Researcher: An isoleucine, one of a pair flanked by glutamates on a strand, marks this site on a ParE-like toxin domain-containing protein from a clostridial type II toxin-antitoxin system.

The target sequence is: MLEYKVSPRAEKYFKKIKDSALKNKFKNAIKEIRKNPYIGKPKKGNLKGILGYDFRYNNTVYEIAYEIIEINGEVVIIILAGTRENFYKELEKYINKL

The starting nanobody is: QVQLVESGGGLAQAGGSLRLSCAASGRTSDIFAVAWFRQPPGKEREFVAAGIVISGVTYYADSVKGRFTISRDNAKNTVYLQMNSLKPEDTAVYYCAAFTPDEYTGVIRPDYWGQGTQVTVSS

Predicted structure:
Amino acid sequence: MLEYKVSPRAEKYFKKIKDSALKNKFKNAIKEIRKNPYIGKPKKGNLKGILGYDFRYNNTVYEIAYEIIEINGEVVIIILAGTRENFYKELEKYINKL
Amino acid sequence: QVQLVESGGGLAQAGGSLRLSCAASGRTSDIFAVAWFRQPPGKEREFVAAGIVISGVTYYADSVKGRFTISRDNAKNTVYLQMNSLKPEDTAVYYCAAFTPDEYTGVIRPDYWGQGTQVTVSS
Repeated sequence: MLEYKVSPRAEKYFKKIKDSALKNKFKNAIKEIRKNPYIGKPKKGNLKGILGYDFRYNNTVYEIAYEIIEINGEVVIIILAGTRENFYKELEKYINKL
Repeated sequence: QVQLVESGGGLAQAGGSLRLSCAASGRTSDIFAVAWFRQPPGKEREFVAAGIVISGVTYYADSVKGRFTISRDNAKNTVYLQMNSLKPEDTAVYYCAAFTPDEYTGVIRPDYWGQGTQVTVSS
């Protein structure tokens, strides 16, 4: 499985999850991304270079936004996680490229 | 097209400090990460440090953790490598690389390289 890193914001989100079954869903999702990071859907426009992986849990859609960086091989960077609602607005706040 | 120019290299004593700069020009809006690599004499180029634009994640080789710090000034399109507690093993040509998304896969790859700046650390 690929090496991965978690952004501070995504780490904070995961720590706030009280529902152990939801935590396990996120853990399994990250594992699947690390096995094959191309299972996520590429984002477009201002979010080019970012992929999204979603799953359903208790009638709610959750998403993980991540990027693949080629440094000594491919590394997965987990950017943000949350529910689909307002997810892209939160992600766009980070679009402050060089 | 992106152009990268490194500066700030030179001679330092062991235990000393240097600050490298990597100035980017051209289509800098496509840059998703900037990283420093180095090539020691007679050795292959190796990764040093990276700053990821969107996530804010910094990523360091084990050999430099705690001694080197990567930072950026977005207004100047410049990335810095602060090198403290320098060792003779840090002697190398240091390169910055700008990482941009591959148009087909979306993988963020080091598509642009500077010409390098020499760092020499004496005992």

Modeller: Every structure and effect here is a computed prediction, unconfirmed by experiment. Mutations are in the binder, and each design is compared with the template, the best so far. Numbering is sequential along each chain, with no antibody scheme.

Researcher: What does Val53→Ile do in CDR2?

Modeller: The predicted effect is neutral, so the starting template stays. Valine rests against target Lys97, and the larger isoleucine also reaches Leu98, without evident benefit.

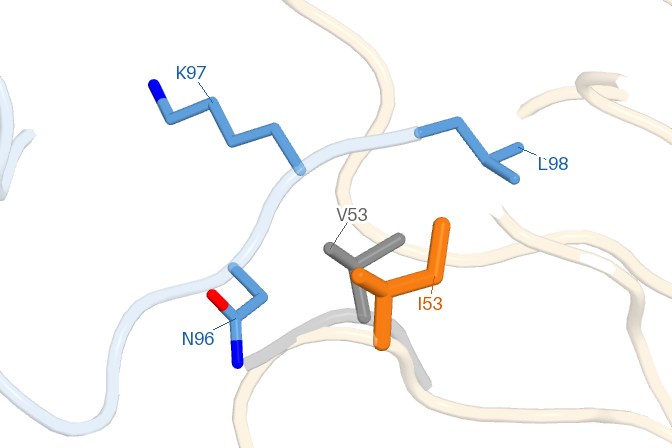
Val53→Ile near target Lys97 and Leu98, with the old side chain gray, the new one orange and target residues blue. Throughout, dashed lines are the polar contacts of just the one model drawn; the discussion ignores those that don't recur across predictions.

Researcher: And Tyr59→Arg, in the same loop?

Modeller: That is a large predicted loss. Tyrosine hydrogen-bonds to target Glu3 and lies against Lys5 and Ile71, while the arginine design has no reliable placement. Losing the ring and bringing positive charge near Lys5 may both hurt.

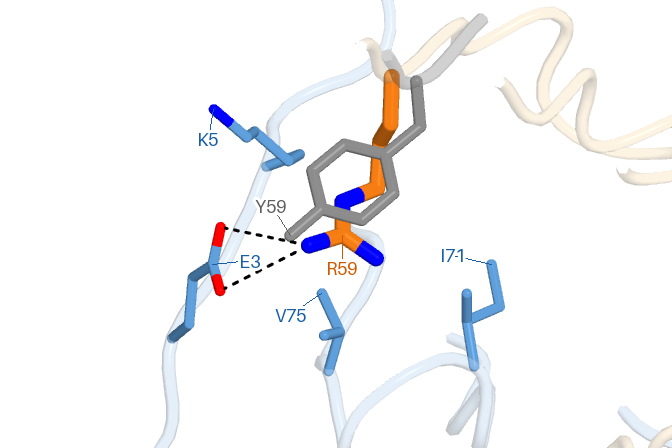
Tyr59→Arg near target Glu3, Lys5 and Ile71.

Researcher: How does Ile54→Asp fare?

Modeller: It comes out far behind in the prediction. This CDR2 isoleucine sits among target Ile50, Ile79 and Ile95. With aspartate the binding arrangement is uncertain, probably because burying a charge among hydrophobic side chains is costly.

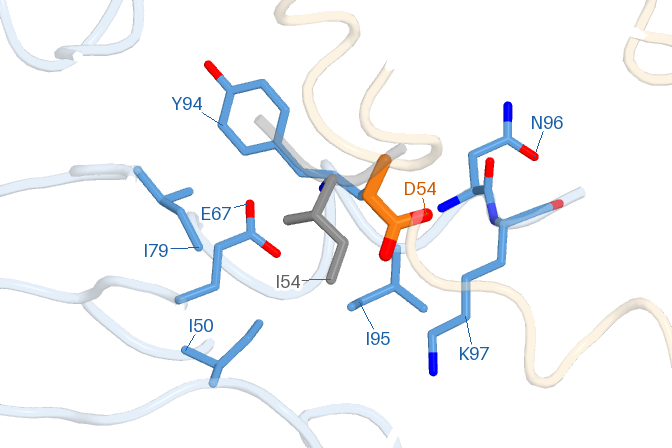
Ile54→Asp laid onto the template's pose, near target Ile50, Ile79 and Ile95.

Researcher: What about Ser29→Ala + Ile31→Tyr + Phe32→Ser in CDR1?

Modeller: A predicted gain makes this the template. Previously, Ser29 grazes target Lys97 and Leu98, Ile31 meets Leu98, and Phe32 covers Lys48, Gly49 and Lys97. None of the replacements keeps a steady contact. Binder Val57 gains target Ile78 and binder Ile108 gains Gly49, while binder Ile54 loses Ile79. These contacts do not clearly explain the gain.

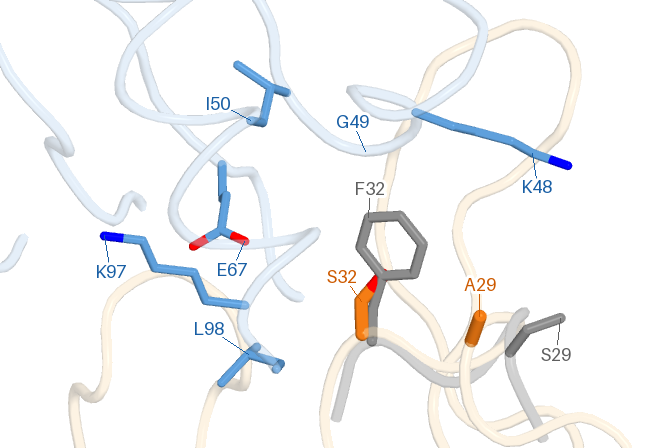
Phe32→Ser and Ser29→Ala near target Lys48, Gly49, Lys97 and Leu98.

Researcher: What follows from Ser32→Leu + Ser55→Ala + Tyr59→Glu + Ile108→Tyr, across all three loops?

Modeller: They are predicted to destabilize the complex greatly. Leu32 makes no lasting contact, Ala55's backbone hydrogen-bonds to target Tyr94, and Tyr108 adds a hydrogen bond to the backbone of target Lys48. Glu59 forms a salt bridge with target Lys5 but sits near the like-charged Glu3. Repulsion and the missing ring could outweigh the new bonds, though no mutation is isolated.

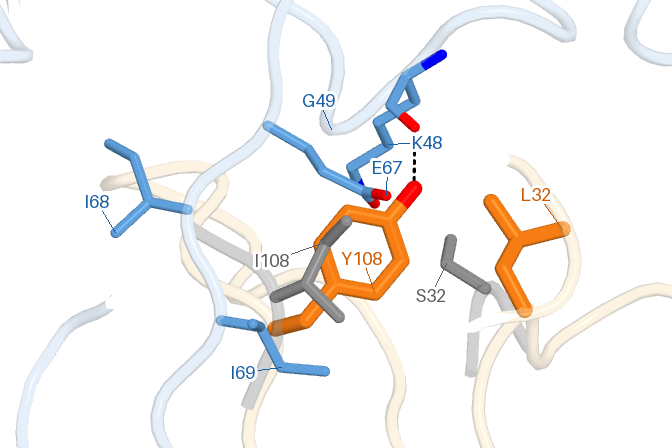
Ile108→Tyr and Ser32→Leu near target Lys48, Glu67 and Ile69.

Researcher: And Thr105→Ser + Gly106→Ser + Val107→Ser + Arg109→Lys in CDR3?

Modeller: The predicted effect is negative. Position 105 loses its faint contacts, Ser106 meets target Tyr38 and Leu51, and position 107 trades Tyr38 for Glu70. Lys109 still touches target Glu70 but lacks arginine's salt bridge. That, or a less hydrophobic position 107, may be the cost.

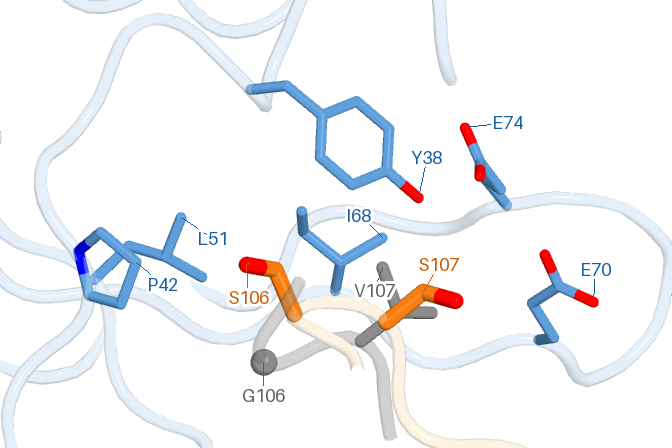
Val107→Ser and Gly106→Ser near target Tyr38, Leu51, Ile68 and Glu70.

Researcher: Where does Ala50→Glu + Val57→Ala + Arg109→Asp land?

Modeller: Far behind in the prediction, with no dependable pose. In the template, Ala50 brushes target Ile71, Val57 lies on Lys5, Ser7 and Ile78, and Arg109 pairs with Glu70. Plausibly, Glu50 puts charge by a hydrophobic surface, Ala57 leaves a gap, and Asp109 turns attraction into repulsion.

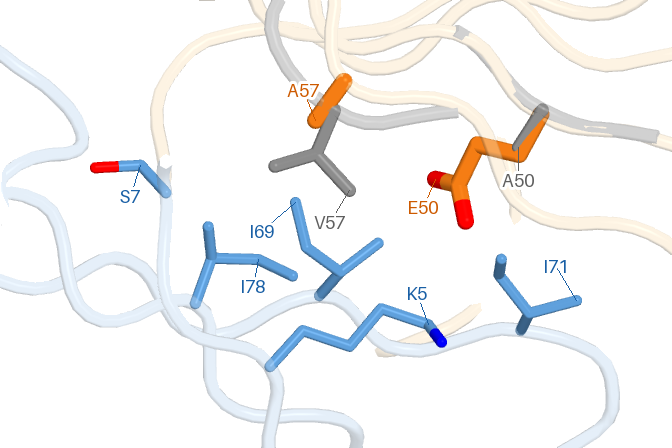
Val57→Ala and Ala50→Glu laid onto the template's pose, near target Lys5, Ile71 and Ile78.

Researcher: What happens with Ser32→Thr + Pro101→Arg + Thr105→Lys?

Modeller: The predicted loss is large. Thr32 gains a hydrogen bond and Arg101 a salt bridge, both with target Glu67, while Lys105 only skims Tyr38. However, binder Ile54, Val57 and Val107 lose target Ile50, Ile78 and Tyr38, respectively. The polar bonds apparently cannot replace that hydrophobic packing.

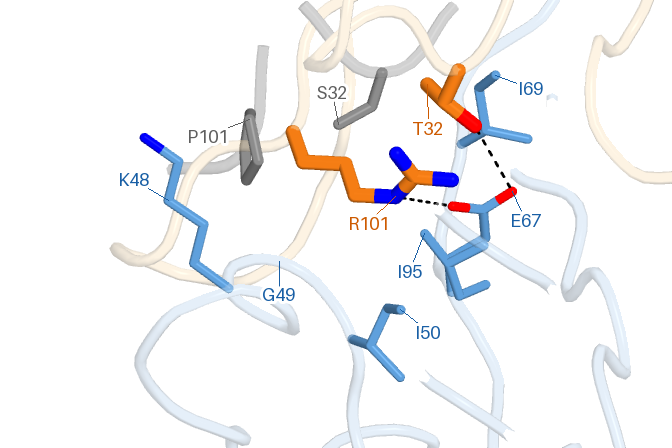
Pro101→Arg and Ser32→Thr near target Lys48, Gly49 and Glu67.

Researcher: What does Val53→Ile do on the current template?

Modeller: It comes out ahead in the prediction and is carried forward. Valine leans on target Leu98, whereas isoleucine only brushes Tyr94 and Leu98. Next door, binder Ile54 exchanges target Ile50 for the helical Leu91, so the benefit may be indirect. The same mutation is neutral with the original CDR1, suggesting that context matters.

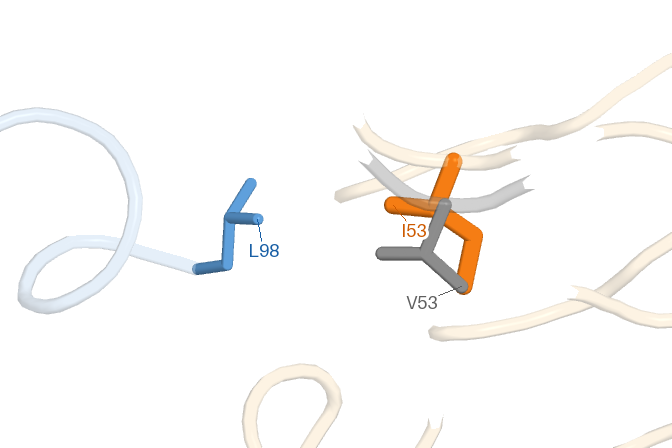
Val53→Ile beside target Leu98.

Researcher: How about Ile52→Val + Phe99→Tyr + Pro101→Leu + Val107→Ile, in CDR2 and CDR3?

Modeller: This set is predicted to stabilize the complex and becomes the template. Val52 eases off target Ile69, Tyr99 keeps a ring against it, and Leu101 retains proline's contacts with target Lys48 and Gly49. Position 107 keeps target Ile68 and swaps Tyr38 for Ile69. Binder Thr58 and Thr105 gain backbone hydrogen bonds to target Lys5 and Tyr38, respectively, though binder Tyr59 loses Glu3. The loops may seat better, but no single mutation can take the credit.

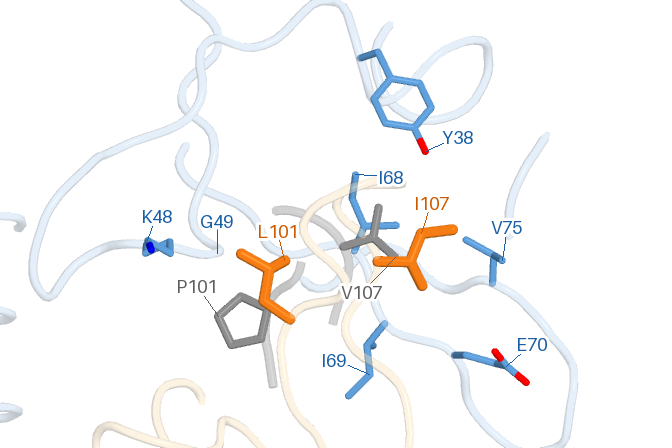
Val107→Ile and Pro101→Leu near target Lys48, Gly49, Ile68 and Ile69.

Researcher: And Tyr99→Thr alone?

Modeller: Its predicted effect is strongly negative. Tyrosine covers target Ile69, and without it the binder cannot be placed reliably. Threonine is probably too short to fill the ring's space.

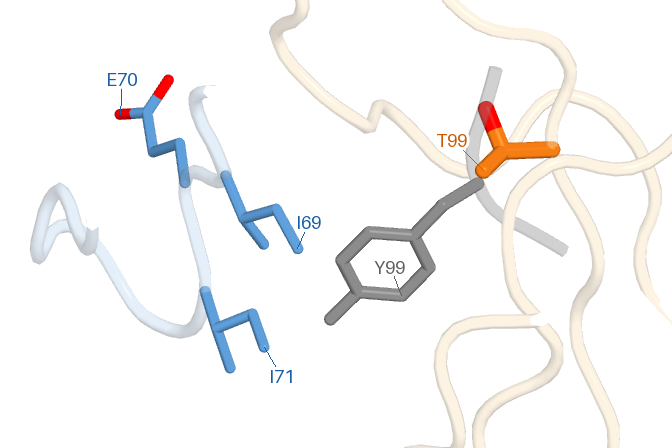
Tyr99→Thr near target Ile69, Glu70 and Ile71.

Researcher: What about the reversion Leu101→Pro?

Modeller: The prediction is about level, and the template keeps leucine. Either residue lies against target Lys48 and Gly49. Binder Glu103 loses its salt bridge to Lys48, so neither that bridge nor leucine seems essential.

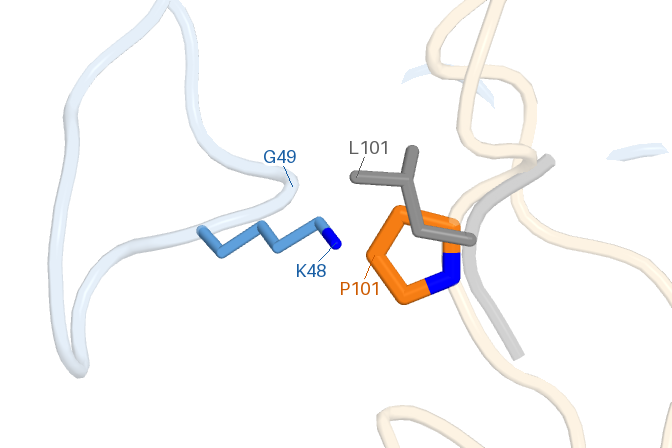
Leu101→Pro beside target Lys48 and Gly49.

Researcher: How does Ile107→His compare?

Modeller: It brings a large predicted loss. Histidine hydrogen-bonds to target Tyr38 and Glu70 and keeps Ile68, but gives up Ile69. The backbone bonds from binder Thr58 and Thr105 also vanish. An aliphatic side chain seems to suit this strand better than a polar ring.

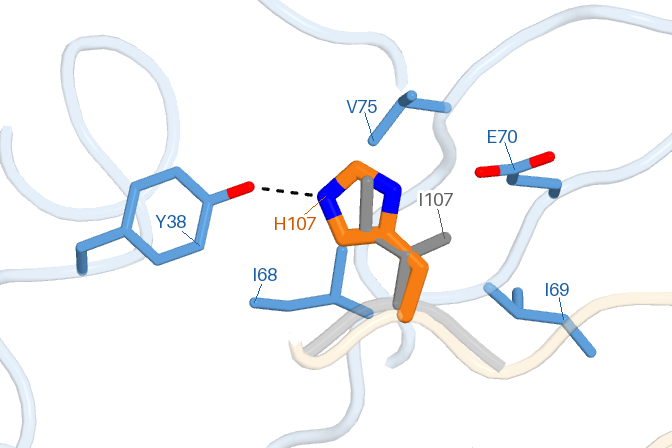
Ile107→His near target Tyr38, Ile68, Ile69 and Glu70.

Researcher: What comes of Ile53→Tyr + Tyr99→Ala + Tyr104→Asp + Ile108→Gly?

Modeller: The design falls far behind in the prediction, and the binder shifts. Tyr53 and Asp104 merely graze target Leu98 and Tyr38, and position 99 moves from target Ile69 to Ile71. Gly108 loses isoleucine's packing against target Glu67 and Ile69 and its backbone hydrogen bonds with Ile68 and Glu70. Flexible glycine may undo that strand pairing, though the missing ring at 99 could matter too.

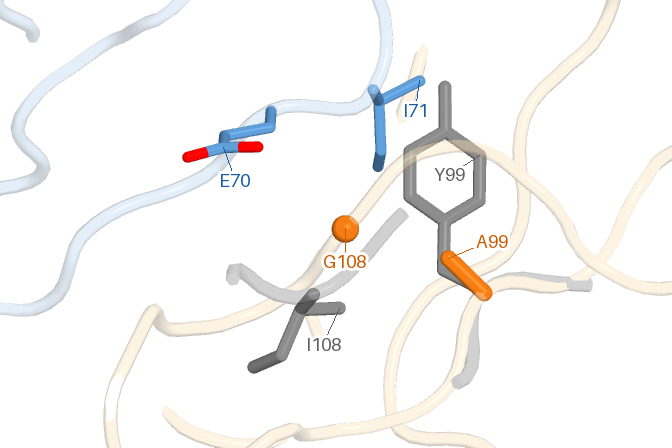
Ile108→Gly and Tyr99→Ala near target Glu70 and Ile71, with the old binder laid onto the new pose.

Researcher: And Leu101→Val + Ile107→Val + Ile108→Leu?

Modeller: These are predicted to destabilize the complex sharply. Val101 keeps leucine's contacts, Val107 trades target Ile69 for Tyr38, and Leu108 holds the backbone pairing but loses target Glu67. The binder moves, and its Ile54 leaves target Leu80. All three replacements are hydrophobic, so shape probably matters, perhaps including isoleucine's strand-favoring branch at 108.

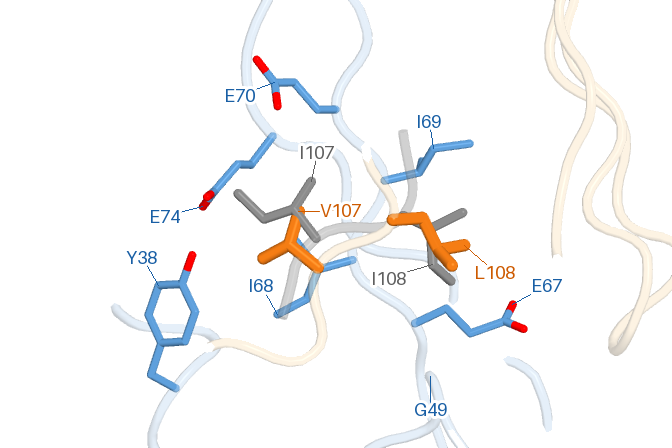
Ile108→Leu and Ile107→Val near target Tyr38, Glu67, Ile68 and Ile69.

Researcher: What does Ile108→Thr do by itself?

Modeller: The predicted effect is heavily negative. Threonine preserves the backbone pairing and contact with target Ile69 but loses Glu67. CDR2 contacts also rearrange, with binder Thr58 losing its bond to target Lys5. Threonine branches as isoleucine does, so this position seems to need nonpolar bulk beyond the branch.

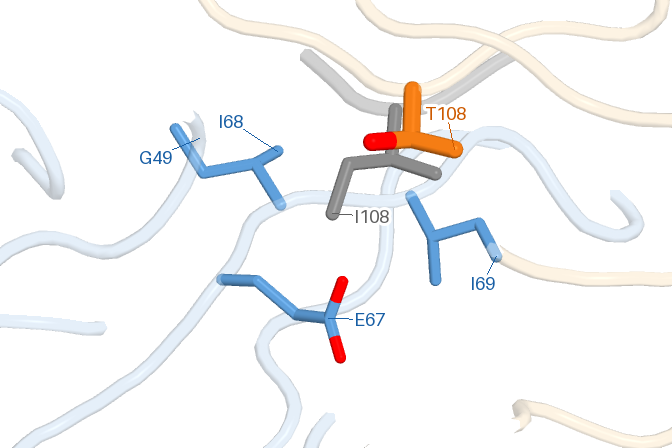
Ile108→Thr near target Glu67, Ile68 and Ile69.

Researcher: How about Tyr99→Trp + Leu101→Asp + Ile107→Gln + Ile108→Gln?

Modeller: A large predicted loss results, with no trustworthy pose. The original residues cover target Lys48, Gly49 and Glu67 through Ile69. Making three of them polar likely spoils that packing, and tryptophan's own effect cannot be separated.

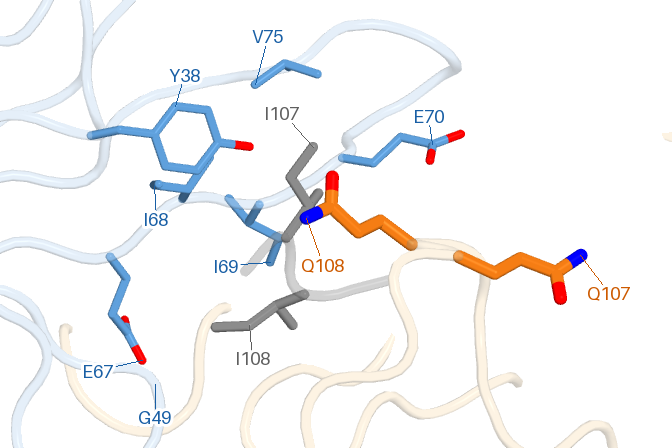
Ile108→Gln and Ile107→Gln laid onto the template's pose, near target Glu67, Ile68 and Ile69.

Researcher: And Ile54→Leu in CDR2?

Modeller: The prediction is essentially unchanged, so isoleucine stays. Leucine keeps target Leu91 and Ile95 and replaces Leu80 with Ile50 and Tyr94. This hydrophobic patch appears to accept either shape, in contrast to the charged aspartate.

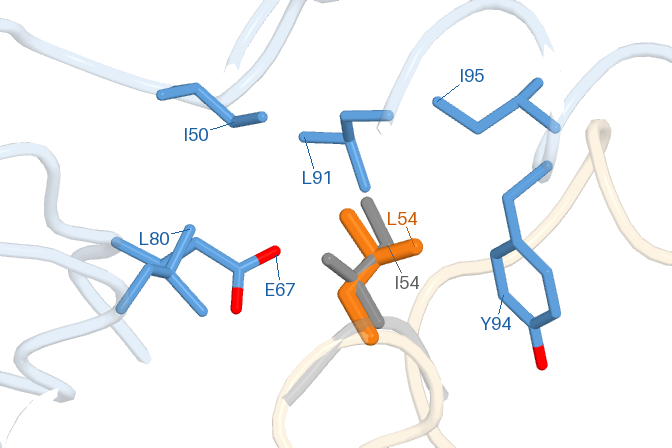
Ile54→Leu among target Ile50, Leu80, Leu91, Tyr94 and Ile95.

Researcher: What about Ala50→Gln + Tyr59→Phe + Gly106→Met?

Modeller: That comes out far behind in the prediction. Where alanine and glycine hardly reach the target, Gln50 meets its Ile69 and Ile71, and Met106 its Pro42, Gly49 and Leu51. Phe59 adds target Ile77. But the binder is displaced, its Ile54 losing target Leu80 and its Val57 losing Lys5. The added bulk may push it out of position.

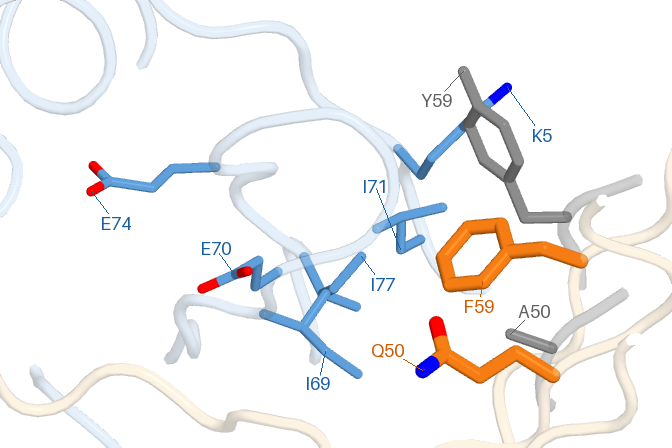
Tyr59→Phe and Ala50→Gln near target Lys5, Ile69, Ile71 and Ile77.

Researcher: Which design is best overall?

Modeller: The template carrying Ser29→Ala + Ile31→Tyr + Phe32→Ser + Ile52→Val + Val53→Ile + Phe99→Tyr + Pro101→Leu + Val107→Ile. It shows a large predicted gain over the start, with a confidently modelled interface.

Its sequence is: QVQLVESGGGLAQAGGSLRLSCAASGRTADYSAVAWFRQPPGKEREFVAAGVIISGVTYYADSVKGRFTISRDNAKNTVYLQMNSLKPEDTAVYYCAAYTLDEYTGIIRPDYWGQGTQVTVSS

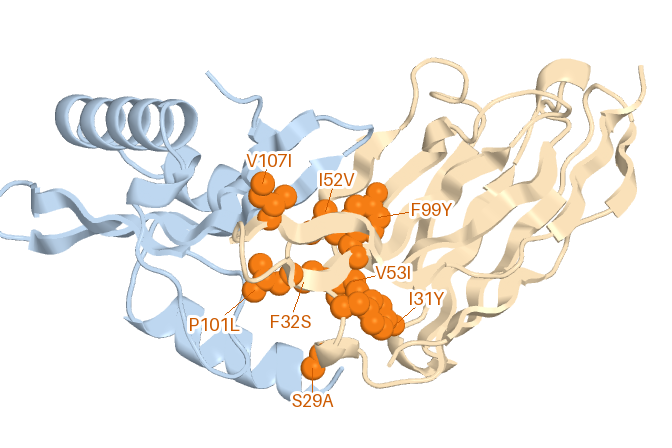
The final complex, with the target pale blue, the binder pale orange and side chains that differ from the start as orange spheres.

Researcher: What does this target want from a binder?

Modeller: The predictions favor a CDR3 that pairs its backbone with target Ile68 and Glu70 and covers Ile69, using isoleucines at binder positions 107 and 108 and an aromatic ring such as tyrosine at 99. Binder Arg109 adds a salt bridge to target Glu70, and position 101 accepts leucine or proline. In CDR2, they favor isoleucine or leucine at 54 against target Leu91 and Ile95, with binder Val57 and Tyr59 over target Lys5. Binder Ile53 helps only with the altered CDR1, a loop that can spare several contacts.

They disfavor aspartate at 54, charge at 59, small residues at 99 and polar ones at 107 or 108. Enlarging positions 50 and 106 also looks risky, though that evidence comes only from combined mutations. Above all, they argue against trading close hydrophobic packing for extra side-chain hydrogen bonds or salt bridges.